Minibinder design against bacterial ribosomal protein uL30

The target was the bacterial large ribosomal subunit protein uL30.

Target sequence: MADEQKKTLHITQVKSSIGYKHDQGETLKALGLGKIGRTVHKVDNPCIRGMIFKVKHLVEVVED

Starting minibinder: GGPDNENEPWPWEEAAALMRAVVAERRPELAAAFDRKVAEADRNRDRPYYSSEDIRDFLIDVFLENGYSRADADAVWDEVVRRR

In silico complex, binder last:
């Protein structure tokens, strides 16, 4: 589909949450993350984007 | 849930010291990088305790940042767990 890149986000945790505020670890868990190397697929919407922003330094995001 | 020891809160200072000892023995070239990562975490963290899973991820993070594999980190982690 022409808009698949913007409708689905592939989010991979690449860094530990230790050394940051506790709510960042909780945000990772809410995204389905919590372990380095885990990848989740999420619909691209404002709620998901807001969570990613909170933890942007701990994850890598690929748009498909 | 899971095993009690694996999910029991682990005091950060004790975990960091144990990880440091094993790193120094098995990967002495990583000791300086490990120490820098601990200092960074100490400046920014707001908790004195973490789960074993969180502590393991901290060790993995140090290894990956320095060009080592997860398998290299896992070997060190197995020894950390054995000594806990």
């Amino acid at each position: 589909m022409a808009d698949e890149q913007k409708k689905t986000l592939h989010i991979t945790q690449v860094k530990s949450s230790i050394g940051y505020k506790h709510d960042q670890g909780e945000t990772l868990k809410a995204l389905g993350l919590g372990k380095i190397g885990r990848t989740v697929h999420k619909v691209d919407n404002p709620c998901i984007r807001g969570m990613i922003f909170k933890v942007k330094h701990l994850v890598e995001v690929v748009e498909d | 849930g899971g095993p009690d020891n694996e999910n029991e809160p682990w005091p950060w200072e004790e975990a960091a010291a144990l990880m440091r000892a094993v790193v120094a023995e098995r990967r002495p070239e990583l000791a300086a990088a490990f120490d820098r990562k601990v200092a960074e975490a100490d400046r920014n963290r707001d908790r004195p305790y973490y789960s074993s899973e969180d502590i393991r991820d901290f060790l993995i993070d140090v290894f990956l940042e320095n060009g080592y594999s997860r398998a290299d980190a896992d070997a060190v982690w197995d020894e950390v767990v054995r000594r806990r």

All structures and binding effects described here were computed, not measured, and remain predictions however plausible they look.

The first candidate combined D57S, D61S and R70S, which likely disfavored complex formation by a wide margin. In the starting binder, D57 and R70 had hydrogen-bonded to the backbone of target I36, while D61 had formed a salt bridge with target K15 and a hydrogen bond to the S16 backbone. The variant could not be placed reliably. Serine was probably too short to maintain this polar network.

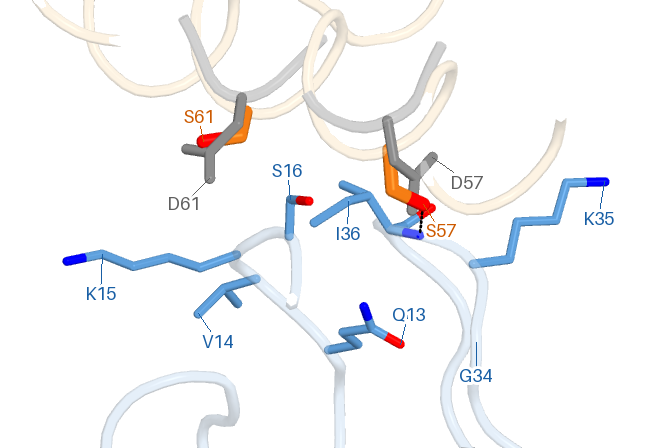
D57S and D61S near target K15, S16, K35 and I36, with old side chains gray, new ones orange and target residues blue. The close-ups each come from a single predicted structure, whose polar contacts are dashed; the text counts only contacts that most of the models share.

Taken together, I55L and D57E, both in the binder's third helix, appeared binding-neutral in the prediction. L55 rested against target I18, which isoleucine had only grazed. E57 kept the contact with target K35 and the hydrogen bond to the I36 backbone, but no longer lay against I36. The starting design remained the running best.

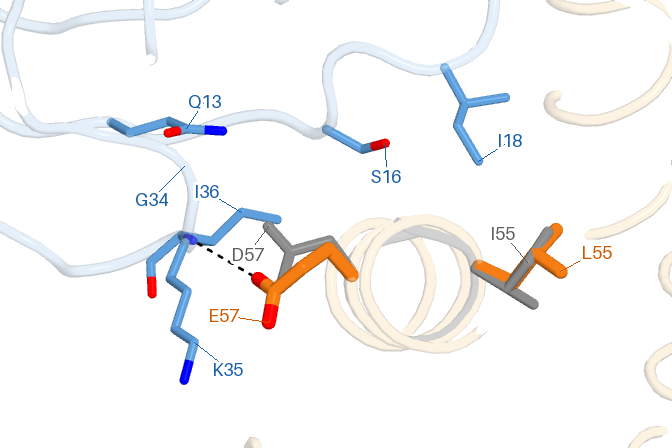
D57E and I55L with target I18, K35 and I36.

Relative to the running best, R47L with L64I weakened the predicted association. R47, in a binder loop, had leaned on target H22 and hydrogen-bonded to it, whereas L64 had only brushed target I36. No dependable binding mode emerged. Leucine's side chain cannot form hydrogen bonds, making position 47 the more likely cause.

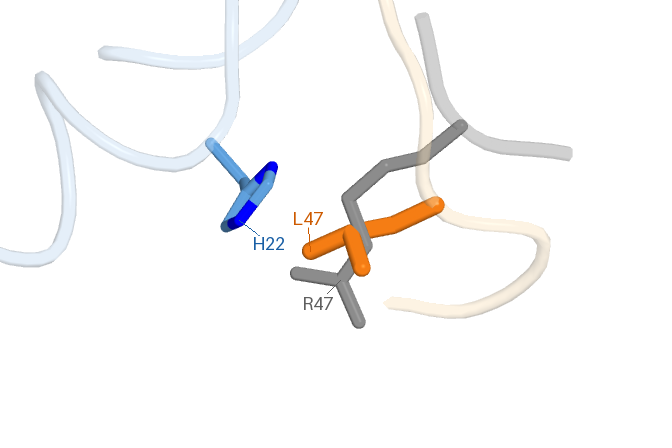
R47L beside target H22.

The candidate with R45E, D46E and D57T was computed to be far worse than the running best. In the binder loop, R45 had skimmed target G19 and Y20, and D46 had touched K21 while hydrogen-bonding to the H22 backbone. D57T also removed the carboxylate next to target K35 and I36. The variant's placement was uncertain, and no single swap could be blamed.

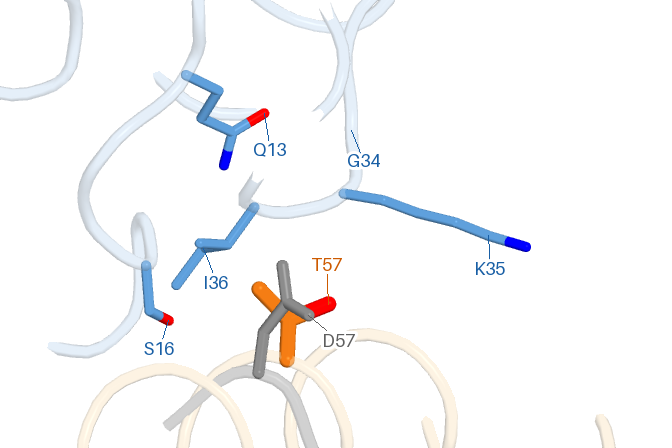
D57T near target G34, K35 and I36.

E6P, D57E and I60V likely favored complex formation strongly, and this candidate became the running best. E57 retained the contact with target K35 and the bond to the I36 backbone, while V60 drew back from target I36. Position 6 had no persistent target contact as either residue. These contacts did not explain the gain. Proline may have stiffened the binder's N-terminal loop, but it was never tested alone.

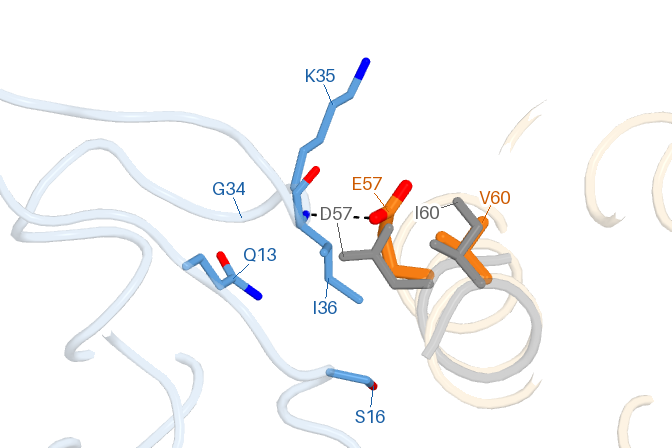
D57E and I60V with target K35 and I36.

As a set, A41I, D46E and L64Q appeared strongly unfavorable for predicted binding. I41, in the second helix, made fuller contact with target I18 than alanine had, and position 64 stayed at the fringe of target I36. E46 still touched target K21 but lost aspartate's contact with H22 and its bond to that backbone. The extra methylene may have carried the carboxylate past its partner.

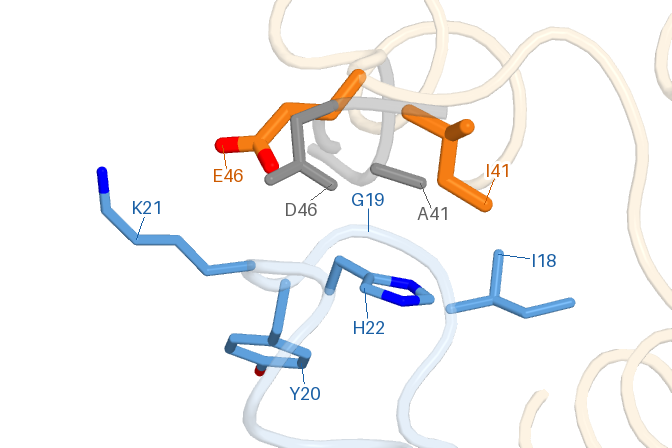
D46E and A41I along target I18 to H22.

Compared with the running best, D46N and E53I greatly weakened the modelled association. N46 did not maintain aspartate's contacts with target K21 and H22, and I53 gave up the salt bridge between the binder's third helix and target K35. Both swaps removed a negative charge next to a target lysine, which plausibly accounted for the loss.

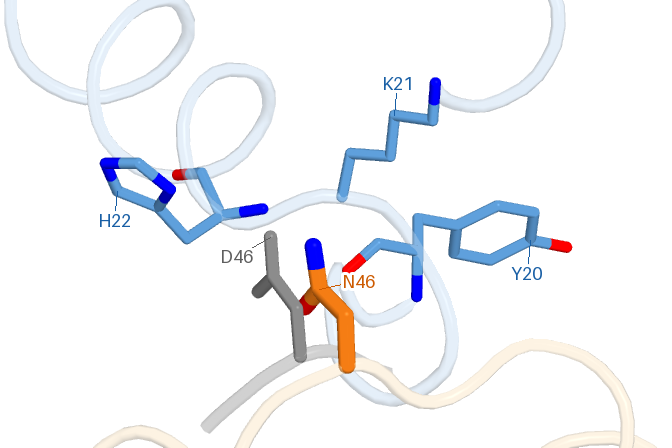
D46N near target Y20, K21 and H22.

The pair N66Q and R70Q came out worse than the running best in the prediction. Position 66 stayed clear of the target before and after. R70 had reached from the fourth helix to hydrogen-bond with the backbone of target I36, which the shorter glutamine merely grazed. That lost bond was the likeliest explanation.

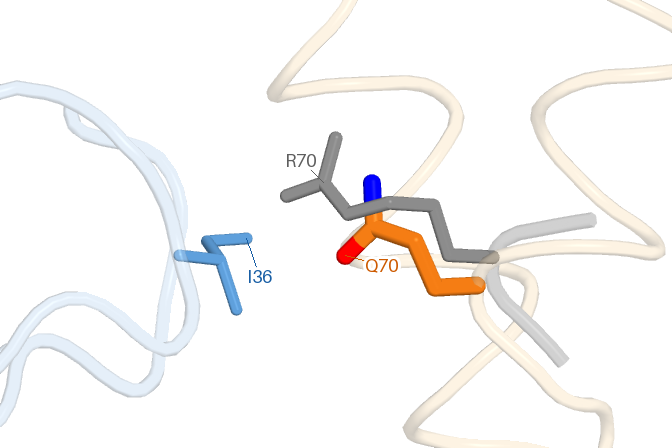
R70Q beside target I36.

W12L, D46E and F58S likely disfavored complex formation severely. The binder's W12 and F58, from the first and third helices, had both pressed against target I18, and D46 had held target K21 and H22. The model found no trustworthy arrangement for the variant. Shrinking the aromatic residues probably stripped hydrophobic cover from I18, although D46E may have contributed too.

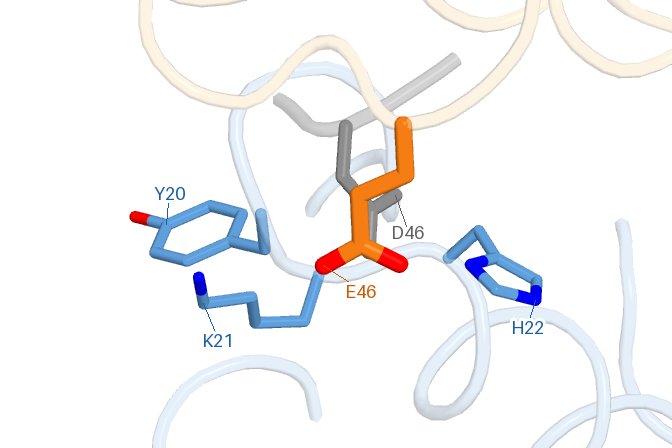
D46E near target Y20, K21 and H22.

Considered jointly, I55T and E65D appeared neutral for predicted binding and were not kept. T55, like isoleucine, made only glancing contact with target I18, and D65 preserved the salt bridge to target K15. A flexible lysine can adjust to a shorter acid, which may explain the tolerance.

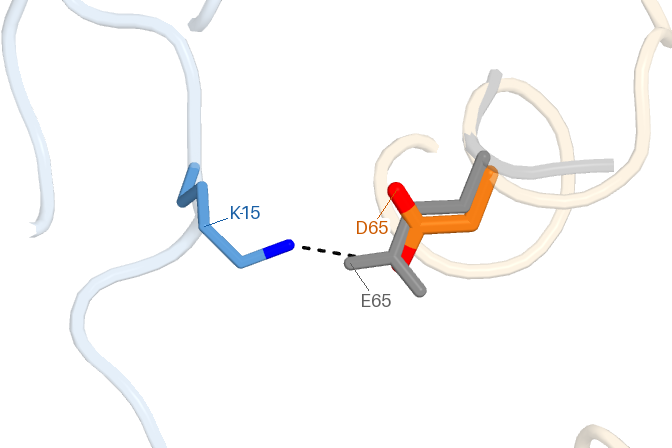
E65D beside target K15.

Against the running best, N44A, Y50P and E57Q sharply weakened the predicted association. The binder's N44 had lightly touched target G19 to K21, Y50 had lain against I18, and E57 had engaged K35 and the I36 backbone. The complex could no longer be modelled with confidence. Losing an aromatic ring, constraining a loop with proline and neutralizing an acid could each have mattered.

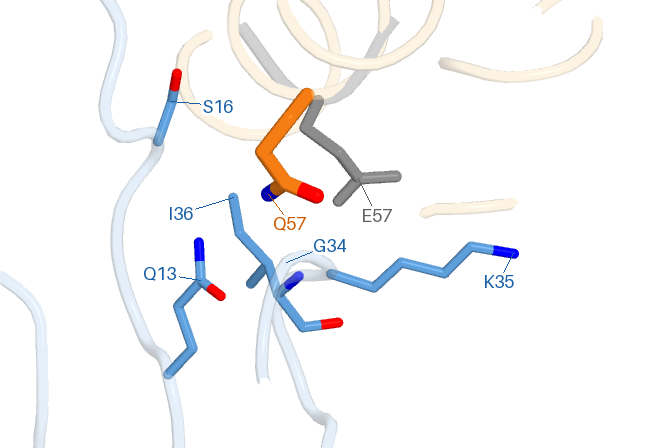
E57Q near target K35 and I36, with the variant laid onto the earlier design's pose.

The candidate carrying R47Q and S52A was computed to be better and became the running best. Q47 kept both the contact and the hydrogen bond with target H22, suggesting that this position needed a polar group more than a charge. Position 52 had no lasting target contact either way. The contacts thus left the gain unexplained, though alanine may have stabilized the third helix.

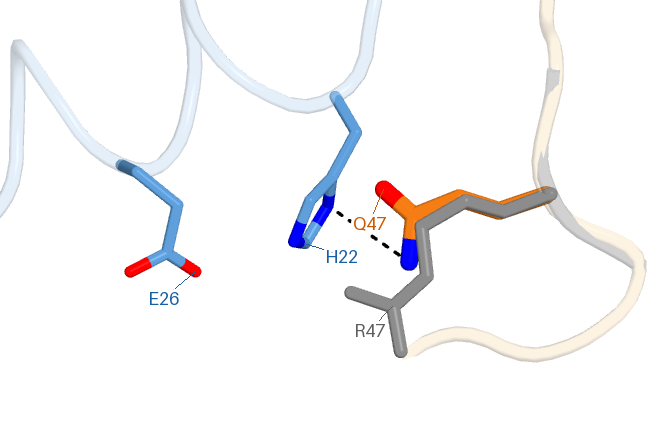
R47Q with target H22 and E26.

Y50I with D61L likely disfavored complex formation to a large degree. The binder's Y50 had covered target I18, and D61 had sat against K15, S16 and I36, supplying a salt bridge and a hydrogen bond to the backbone. No credible complex was obtained. Leucine can make neither polar interaction, and isoleucine may have been a poor substitute for the broad tyrosine ring.

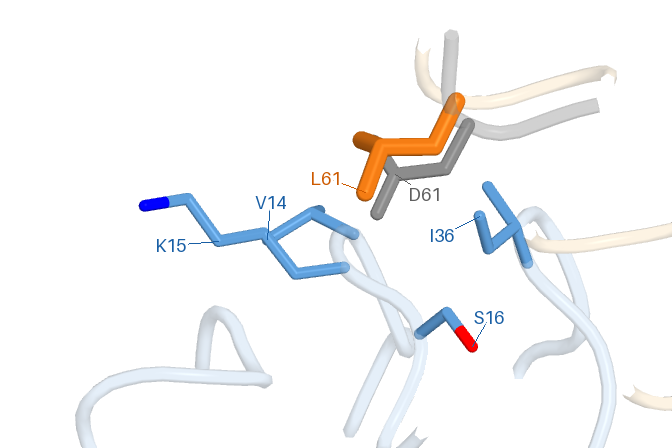
D61L near target K15, S16 and I36.

In combination, S51H, I55L and V62F appeared to favor predicted binding and were carried into the running best. L55 settled against target I18, while positions 51 and 62 stayed off the interface. Elsewhere, binder V60 closed in on target I36 and binder A41 lost contact with I18. Tighter hydrophobic packing may have helped, but I55L had earlier been part of a neutral pair and could not take sole credit.

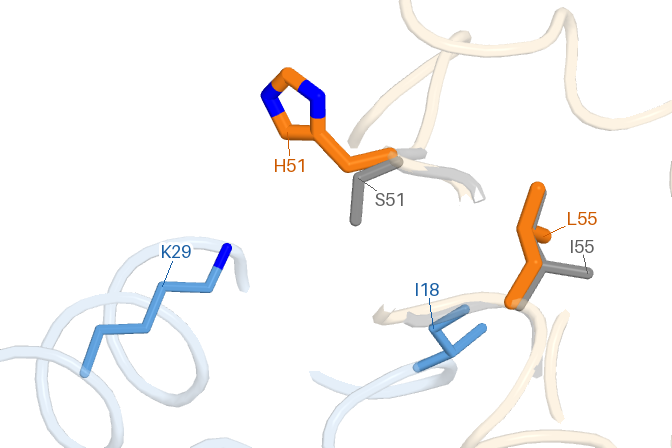
I55L and S51H with target I18 and K29.

Relative to the running best, D46W and D54L greatly weakened the modelled association. The binder's D46 had engaged target K21 and H22, and D54 had touched I18 while forming a salt bridge with K29. The variant had no well-defined position on the target. Replacing both acids with hydrophobic side chains probably left those polar groups without partners.

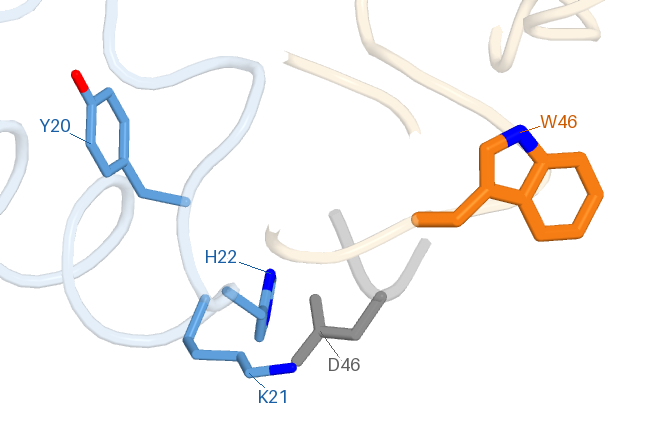
D46W near target Y20, K21 and H22, with the variant laid onto the earlier design's pose.

D46L with L55H was predicted to be far worse than the running best. L46 lost target K21 and H22 and only skimmed I18 and G19, and H55 made less contact with target I18 than leucine had. Binder N44 gained a contact with target G19 and a hydrogen bond to its backbone, apparently too little to compensate.

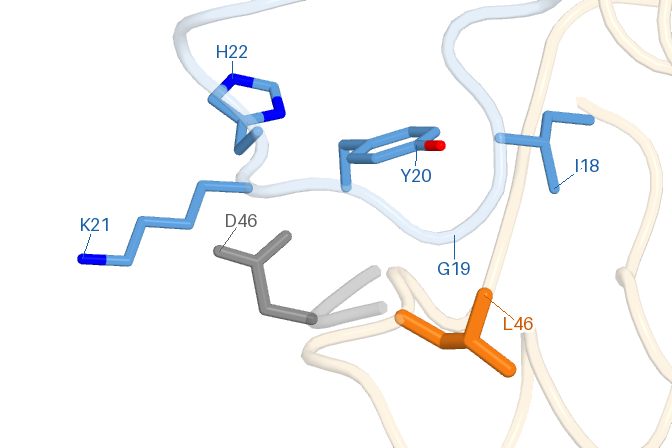
D46L along target I18 to H22.

The best design overall carried E6P, R47Q, S51H, S52A, I55L, D57E, I60V and V62F. It was predicted to bind far better than the start, with a confidently modelled interface.

Final sequence: GGPDNPNEPWPWEEAAALMRAVVAERRPELAAAFDRKVAEADRNRDQPYYHAEDLREFLVDFFLENGYSRADADAVWDEVVRRR

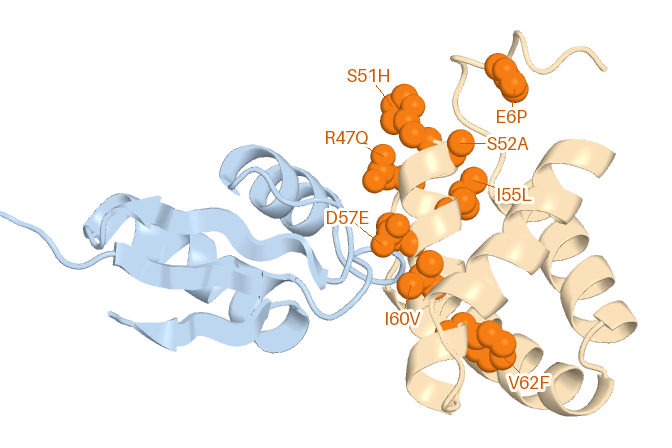
The final complex, with the target pale blue, the binder pale orange and side chains that differ from the start as orange spheres.

The predictions favored a binder that enclosed target I18 with W12, Y50, F58 and L55 and covered target I36 with a small aliphatic residue such as V60. Around these contacts they favored acids facing the target's lysines: D61 and either acid at position 65 for K15, D54 for K29, and E53 and E57 for K35. Hydrogen bonds to the target's backbone came from D46 to H22, D61 to S16, and both E57 and the long R70 to I36. Position 47 suited a polar partner for target H22, with glutamine in the best design.

Since swaps always came in groups, the preferences at single positions were inferences. The most consistent was for aspartate at binder position 46, where every candidate with glutamate, asparagine, tryptophan or leucine fared far worse. The predictions also argued against removing the acid at 53, 54, 57 or 61, shortening R70, or replacing the aromatic residues around target I18.